Mutating an antibody Fv against a DUF2190 family protein

The binder, an antibody Fv, covers a patch of strands and loops on a DUF2190 family protein. This surface is rich in glycine, serine and threonine, with a few hydrophobic and acidic side chains. All structures here, and all verdicts on binding, come from computation rather than measurement.

Target sequence: MAKNQKYPENKHIALTADKAYKSGQAVAIGAYRGVALIDAEQGDRVTVWLDGSWEIDVTGALTEGQVVYLGSSGLTATANDTPWGVSNQAKATGTGPAEVAPFGMLAPSAGGSGE

Starting design: VH: EVQLVESGGGLVQPGGSLRLSCAASGFPFLFYPMNWVRQAPGKGLEWVGEIKLNVRGSTTHYAESVKGRFTISRDDSKNSLYLQMNSLKTEDTAVYYCARLVGEENENGRYGKHLDPWGQGTTVTVSS VL: DIVMTQTPLSLSVTPGQPASISCKSSQSLLDDDGLTNLNWVLQKPGQSPQRLIYEVSNRASGVPDRFSGSGSGTDFTLKISRVEAEDVGVYYCMQTLGLITFGQGTKLEIK

Modelled complex:
């Protein structure tokens, strides 16, 4: 039996904010992908949920199970260097709410320079 | 650097089969939609098909001219894209390029989609 | 499928003179996000295609400012203010609103 477990689940974690965040905002900090639980300023500790599903606005058309990405203006269906999670639902083009789930913690890419 | 390298082209008879490969490096391949585009000798560019990542498996779409004969697949553990070409016809003779679909942010914070990078191409010749 | 029609298909230009290429789509390329899904691709002789302009008017990194794009809806134009020898090649418009389609290409040559 391991005796070094700190928490049995890692559903949320405090991270140093790399910029200002608002509660409910999609977050990408290092390899972490989640949702800010509280408002935070740059340099503050922000609690980030790493799992679950969330209703967040996404720009662009989606199919169920499609990867969503994080841009400077929020979540987008258009691929970029910051994959964030998946959409649990289809959505027509435009900016609007979708049920999305963050990846949580990303592993380095097996064949590339990583993320 | 972001790079795509195609291979597997060659000479094949009509009705034959050929499998093309595209090796990706310098980016997290798993998270990007990929495309095949071809160019017949002396002709313009023709889109062949796409493959997108989906948590339930990849989603593919094809140009009508190749639907039912060509199959796009990917092996994310090898950072590789594939094009399986069956029932080849002389009109399939072309240079085949792989290309990544990627967004670039505009002034309004929206992502315009384009193909970048393109590989160097691999030549397929379908001839008796 | 969205049909892309380029004119002219061939263009011969004296160095230093302007060039203009038209591209028309069979339907509007404006999506509900306010994005106009029209791009330009250049293929230089003996080379692979390369991106040139995205979303109508945005130059890709490394593209000289003598290249400019304009247009809206279904009617688009690529302009080169001052053609140089290195600009020879085939120019394609490309739409990304639906399944990707290309114009026929416009071959640019130096007189």
């Amino acid at each position: 039996m391991a005796k070094n477990q700190k928490y049995p689940e890692n559903k949320h974690i405090a991270l140093t904010a790399d910029k200002a965040y608002k509660s409910g905002q999609a977050v990408a900090i290092g390899a972490y992908r989640g949702v800010a639980l509280i408002d935070a300023e740059q340099g503050d500790r922000v609690t980030v949920w790493l799992d679950g599903s969330w209703e967040i606005d996404v720009t662009g058309a989606l199919t169920e199970g499609q990867v969503v990405y994080l841009g400077s203006s929020g979540l987008t269906a258009t691929a970029n260097d910051t994959p964030w999670g998946v959409s649990n639902q289809a959505k027509a083009t435009g900016t609007g709410p979708a049920e999305v789930a963050p990846f949580g913690m990303l592993a380095p890419s097996a064949g590339g320079s990583g993320e | 650097e972001v790079q795509l390298v195609e291979s597997g082209g060659g000479l094949v008879q009509p009705g034959g089969s050929l499998r093309l490969s595209c090796a990706a490096s310098g980016f997290p391949f798993l998270f990007y939609p990929m495309n095949w585009v071809r160019q017949a000798p002396g002709k313009g560019l023709e889109w062949v098909g796409e493959i997108k990542l989906n948590v339930r498996g990849s989603t593919t779409h094809y140009a009508e001219s190749v639907k039912g004969r060509f199959t796009i697949s990917r092996d994310d553990s090898k950072n590789s894209l594939y094009l399986q070409m069956n029932s080849l016809k002389t009109e399939d003779t072309a240079v085949y390029y792989c290309a990544r679909l990627v967004g670039e942010e505009n002034e309004n914070g929206r992502y315009g989609k384009h193909l970048d990078p393109w590989g160097q191409g691999t030549t397929v010749t379908v001839s008796s | 499928d969205i049909v892309m029609t380029q004119t002219p298909l061939s263009l011969s230009v004296t160095p230093g003179q302007p060039a203009s290429i038209s591209c028309k789509s069979s339907q509007s390329l404006l999506d509900d996000d306010g994005l106009t899904n029209l791009n330009w691709v250049l293929q230089k002789p003996g080379q692979s295609p390369q991106r040139l302009i995205y979303e109508v008017s945005n130059r890709a990194s490394g593209v000289p400012d003598r290249f400019s794009g304009s247009g809206s809806g279904t009617d688009f134009t690529l302009k080169i203010s001052r053609v140089e020898a290195e600009d020879v090649g085939v120019y394609y418009c490309m739409q990304t609103l639906g399944l990707i389609t290309f114009g026929q290409g416009t071959k640019l040559e130096i007189k």

Numbering is sequential along each chain. Binder residues are marked VH or VL, and unmarked residues belong to the target.

Q: VH Asn54 hydrogen-bonds to the Glu64 backbone and rests on Gly65, while VH Gly109 grazes Ser72 and Ser73. Is predicted binding better after VH Asn54 to Asp and VH Gly109 to Ser, or not?

A: It's worse, so the starting design stays. The variant cannot be placed reliably. A new negative charge beside Glu64 may be unfavorable, but either mutation could be responsible.

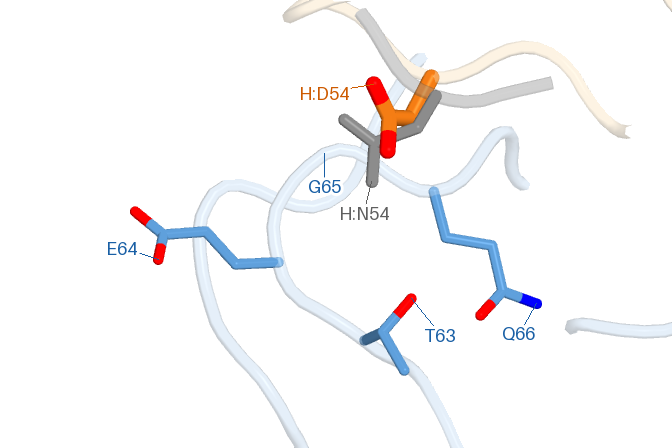
VH Asn54 to Asp near target Glu64 and Gly65, with the old side chain gray, the new one orange and target residues blue. Dashes in these pictures mark polar contacts in a single prediction; the text follows the consensus of the predictions, so the two can differ.

Q: VH Phe31 lies against Pro83 and Phe103, and its backbone bonds to Tyr69. VH Tyr32 touches Ala79 and hydrogen-bonds to Asn80 and Asp81. VH Tyr111 covers Gly71, Thr78 and Asn80. What is the expected affinity change for VH Phe31 to Leu, VH Tyr32 to Phe and VH Tyr111 to Lys?

A: A decrease, with no dependable pose. Losing two aromatic rings and another's hydroxyl probably costs both packing and hydrogen bonds.

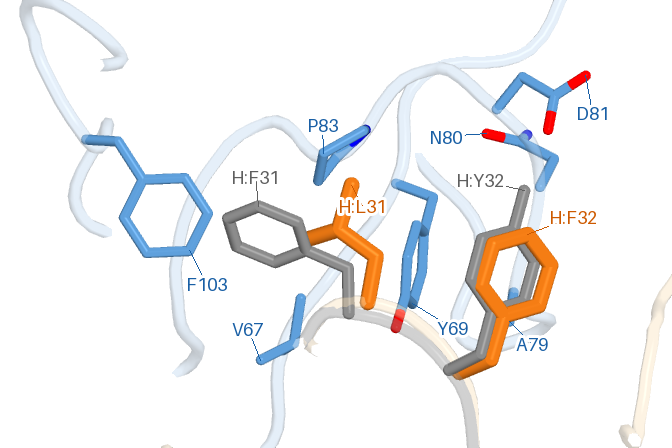
VH Phe31 to Leu and VH Tyr32 to Phe, laid onto the earlier design's pose, near target Asp81, Pro83 and Phe103.

Q: Another variant pairs VH Phe31 to Val and VH Tyr32 to Phe, at those same contacts, with VH Phe27 to Tyr, where the old ring brushes Gly112. Should it be considered a downgrade?

A: Yes, a predicted downgrade, and its placement is uncertain. The missing VH Tyr32 hydroxyl is again a suspect, as is the smaller side chain at VH 31.

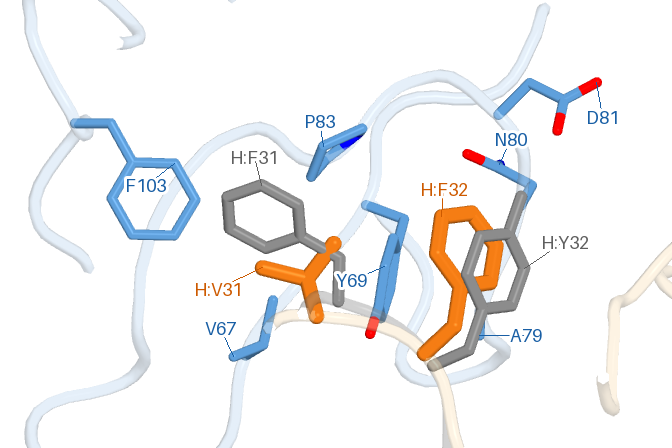
VH Phe31 to Val and VH Tyr32 to Phe near target Asn80, Asp81 and Phe103.

Q: VH Val102 just reaches Ala79, and VH Glu105 hydrogen-bonds to Ser72. Can VH Val102 to Ala with VH Glu105 to Asp be regarded as beneficial?

A: No, it is computed to be detrimental, and no trustworthy pose emerges. Aspartate may be too short to reach Ser72, or alanine may support the loop less well.

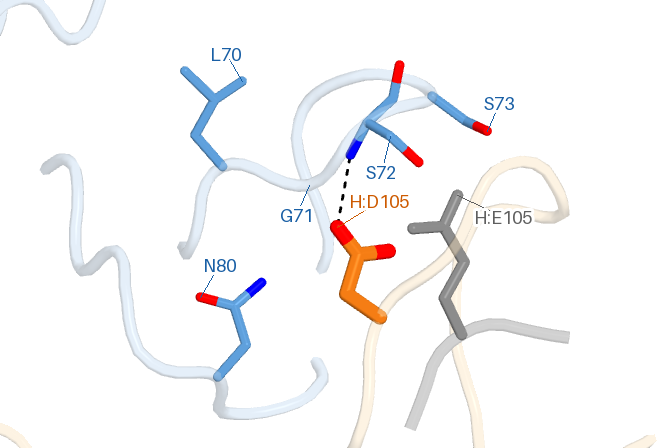
VH Glu105 to Asp near target Gly71, Ser72 and Ser73.

Q: VH Arg56 forms a salt bridge with Glu64. Would VH Arg56 to Lys, plus VH Val102 to Thr beside Ala79, be expected to raise or lower binding?

A: Neither, so the starting design remains. The lysine has no steady contact, and the threonine skims Ala79 and Asn80. VH Val55 leaves Val86 and VL Asp33 leaves Thr59, while VH Phe31 picks up Val67, perhaps offsetting the losses.

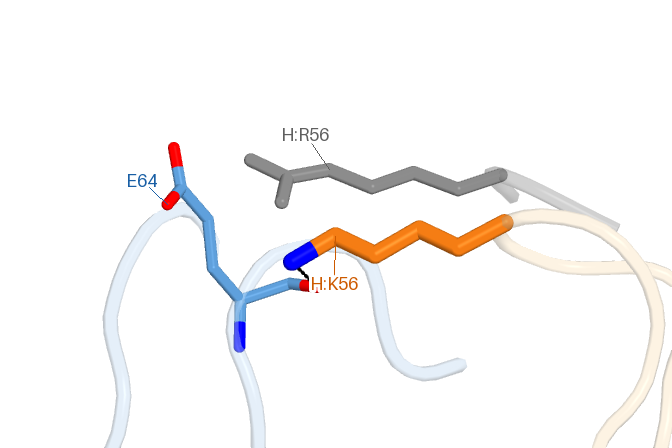
VH Arg56 to Lys near target Glu64, with the old binder laid onto the new pose.

Q: VH Pro33 and VH Val102 both graze Ala79, and VH Tyr111 lies across Gly71, Thr78 and Asn80. After VH Pro33 to Leu, VH Val102 to Tyr and VH Tyr111 to Asn, does the binder attach better?

A: No, it is predicted to attach less well. Without a reliable pose, crowding near Ala79 and lost ring packing at VH 111 are only plausible explanations.

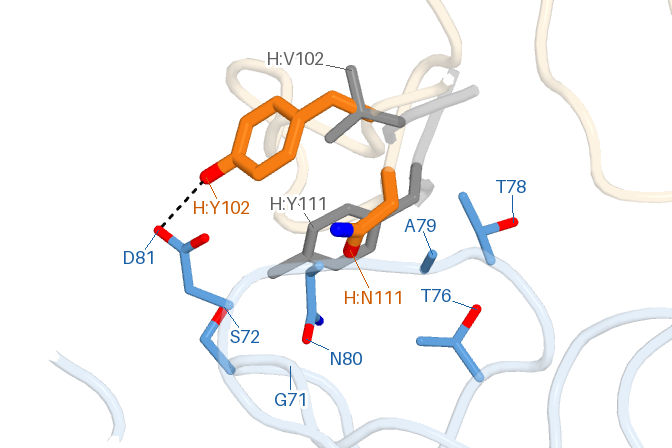
VH Tyr111 to Asn and VH Val102 to Tyr near target Thr78, Ala79 and Asn80.

Q: VH Pro28 scarcely meets Ser109, and VH Leu53 leans on Val67. Is predicted binding better after VH Pro28 to Glu and VH Leu53 to Tyr, or not?

A: Far better, and this becomes the best design so far. The glutamate lies against Ser109 and hydrogen-bonds to it, which proline's side chain cannot do. The tyrosine keeps the Val67 contact, joined by VH Phe31. Both the new bond and fuller packing around Val67 may contribute.

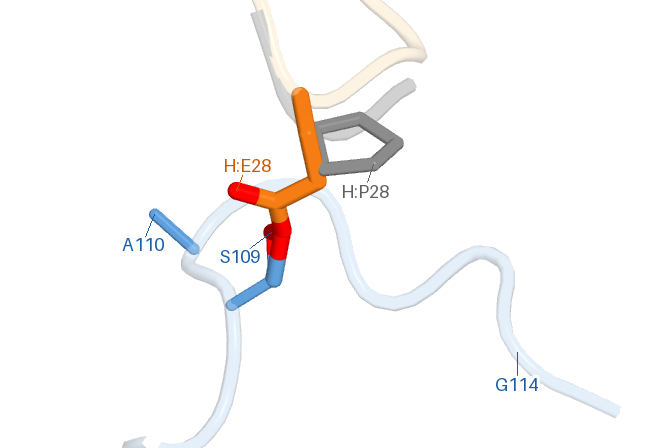
VH Pro28 to Glu near target Ser109 and Ala110.

Q: In this new design, VH Arg56 pairs with Glu64, VH Val102 brushes Ala79, and VH Glu107 has no lasting contact. What is the expected affinity change for VH Arg56 to Lys, VH Val102 to Thr and VH Glu107 to Pro?

A: None to speak of, and the mutations are dropped. Lysine keeps the salt bridge, threonine brushes Ala79 and proline stays clear, so each apparently stands in for its predecessor.

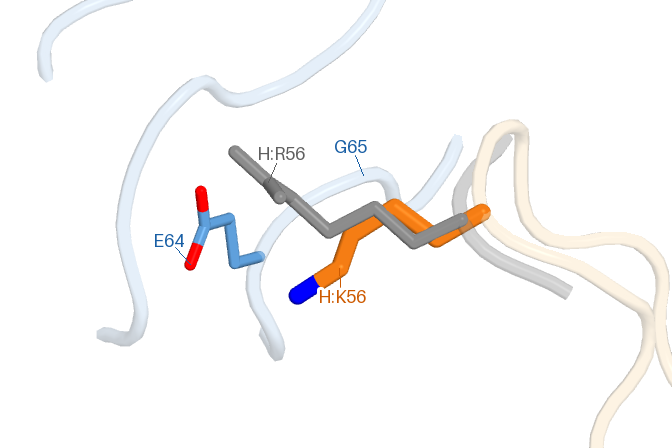
VH Arg56 to Lys near target Glu64 and Gly65.

Q: VH Phe31 sits on Val67, Pro83 and Phe103, VH Arg56 pairs with Glu64, and VL Asp33 touches Thr59 and hydrogen-bonds to Gly60, Thr93, Gly94 and Thr95. Is a variant with VH Phe31 to Val, VH Arg56 to Tyr and VL Asp33 to Phe a downgrade from the best design so far?

A: Yes, a large predicted downgrade, with no convincing pose. It probably gives up hydrophobic packing, a charge pair and a hydrogen-bond network at once.

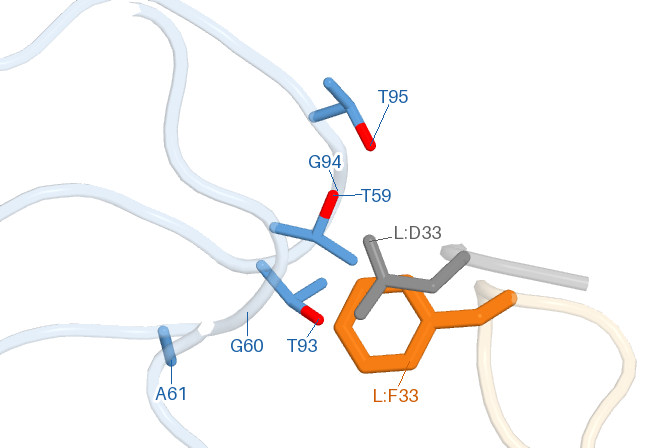
VL Asp33 to Phe near target Thr59, Thr93, Gly94 and Thr95.

Q: Neither VH Phe29 nor VH Glu107 steadily touches the target. Can VH Phe29 to Ala with VH Glu107 to Pro be regarded as beneficial?

A: No, it is modelled as inconsequential and is not kept. Neither new residue makes steady contact. VH Glu28 loses its bond to Ser109, VH Phe31 its contact with Val67, and VH Tyr32 its bond to the Asp81 side chain. The contacts do not explain why this costs so little.

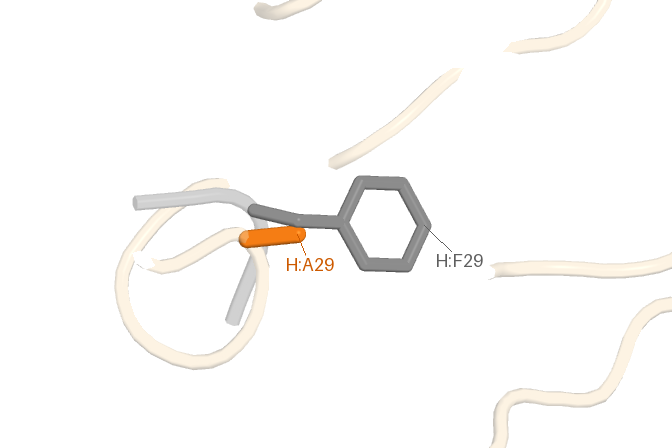
VH Phe29 to Ala, with no target residue close enough to be drawn.

Q: VH Arg56 pairs with Glu64, while VH Arg110 and VH Gly112 have no regular target partner. Would VH Arg56 to Lys, VH Arg110 to Leu and VH Gly112 to Ser be expected to raise or lower binding?

A: Raise it, most likely, and all three join the best design so far. Lysine holds the salt bridge, leucine grazes Thr59 and serine makes no steady contact. New hydrogen bonds link VH Glu105 to the Ser72 backbone, VL Asp32 to Thr93 and VL Asp33 to Thr95, although VL Asp33 loses those to Thr93 and Gly94. The CDR-H3 mutations may act indirectly by repositioning nearby residues.

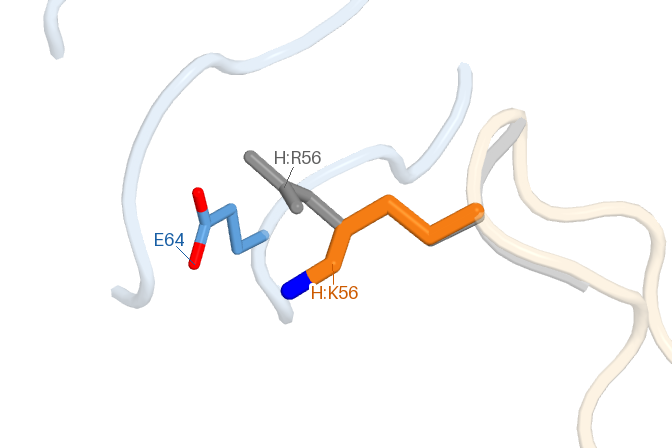
VH Arg56 to Lys beside target Glu64.

Q: VH Phe29 still lacks a steady contact, and VH Val102 lightly touches Ala79. After VH Phe29 to Ala and VH Val102 to Thr, does the binder attach better than before?

A: No, it is predicted to attach less well. Alanine stays clear, and threonine skims Ala79 and Asn80. VL Asp33 regains its Gly94 bond, but hydrogen bonds vanish from VH Tyr32 to the Asp81 backbone, VH Asn54 to Thr63 and VH Glu105 to the Ser72 backbone. Each mutation appears earlier in a neutral variant, so the cost may come from their combination or the changed background.

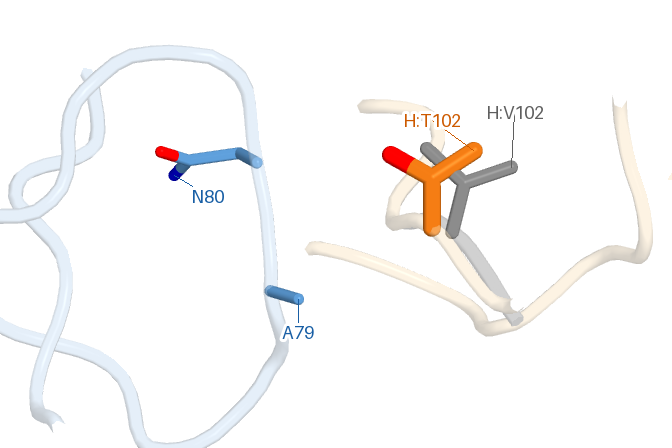
VH Val102 to Thr near target Ala79 and Asn80.

Q: VH Lys56 pairs with Glu64, and VH Asn108 grazes Ser73. Is predicted binding better after VH Lys56 to Arg and VH Asn108 to Ser, or not?

A: Not better, but about the same, so neither is kept. Arginine retains the salt bridge and adds contact with Gly65, while serine still grazes Ser73. Either positive side chain seems to serve.

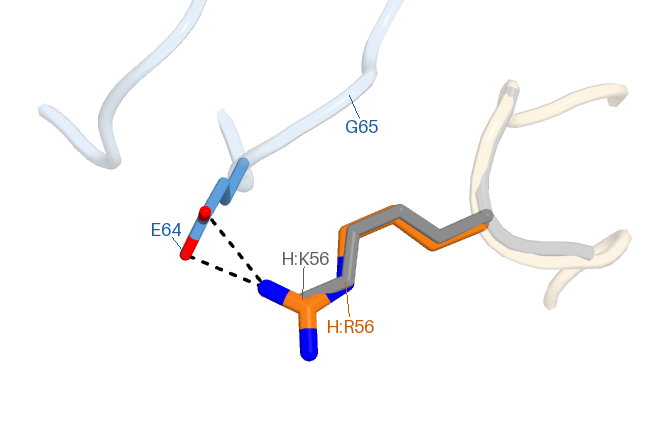
VH Lys56 to Arg near target Glu64 and Gly65.

Q: VH Gly26 brushes Gly111, VH Pro33 brushes Ala79, and VH Tyr111 spans Gly71, Thr76, Thr78 and Asn80. What is the expected affinity change for VH Gly26 to Gln, VH Pro33 to Leu and VH Tyr111 to Gln?

A: A large decrease. VH Gln26 and VH Leu33 make no steady contact. VH Gln111 hydrogen-bonds to Asn80 but misses Gly71. VH Phe31 gains packing against Tyr69, while VH Tyr32 loses its Asp81 backbone bond. A flat ring may fit against glycine better, and proline may brace CDR-H1, but these effects cannot be separated.

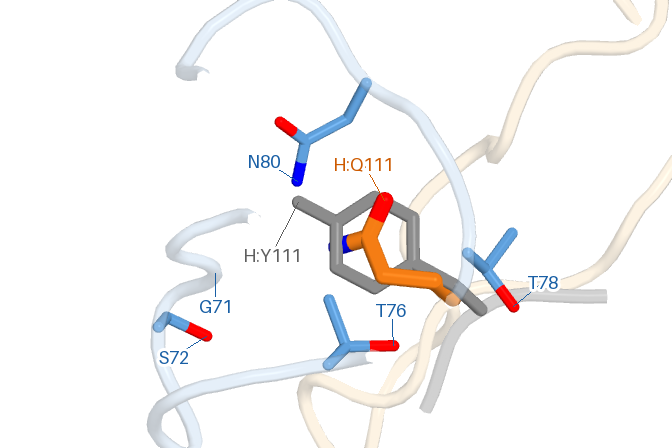
VH Tyr111 to Gln near target Gly71, Thr76, Thr78 and Asn80.

The best design overall carries VH Pro28 to Glu, VH Leu53 to Tyr, VH Arg56 to Lys, VH Arg110 to Leu and VH Gly112 to Ser. It is predicted to bind far better than the start, with moderate confidence in the modelled interface.

Final design: VH: EVQLVESGGGLVQPGGSLRLSCAASGFEFLFYPMNWVRQAPGKGLEWVGEIKYNVKGSTTHYAESVKGRFTISRDDSKNSLYLQMNSLKTEDTAVYYCARLVGEENENGLYSKHLDPWGQGTTVTVSS VL: DIVMTQTPLSLSVTPGQPASISCKSSQSLLDDDGLTNLNWVLQKPGQSPQRLIYEVSNRASGVPDRFSGSGSGTDFTLKISRVEAEDVGVYYCMQTLGLITFGQGTKLEIK

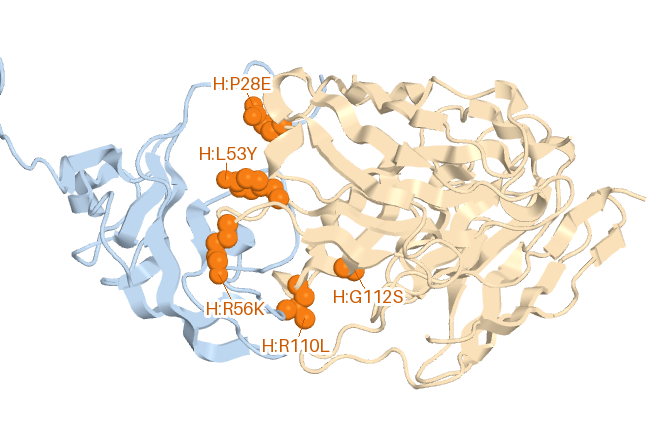
The whole final complex, with the target pale blue, the binder pale orange and side chains that differ from the start as orange spheres.

The predictions favor aromatic side chains over the target's hydrophobic and small residues: VH Phe31 on Val67, Pro83 and Phe103, VH Tyr53 on Val67, and VH Tyr111 across Gly71, Thr76, Thr78 and Asn80. They also favor hydrogen-bonding partners for its loops: VH Glu28 for Ser109, VH Tyr32 for Asn80 and Asp81, VH Asn54 for Thr63 and Glu64, VH Glu105 for Ser72, and VL Asp32 and VL Asp33 for Thr93 to Thr95. Lysine or arginine at VH 56 complements Glu64, and VH Leu110 and VH Ser112 may help indirectly.

Because every variant combines mutations, these individual preferences are inferences. The predictions argue against combinations that shrink VH Phe31 or VH Tyr111, remove the VH Tyr32 hydroxyl, replace VH Pro33, shorten VH Glu105, put an acid at VH 54 or make VL Asp33 hydrophobic.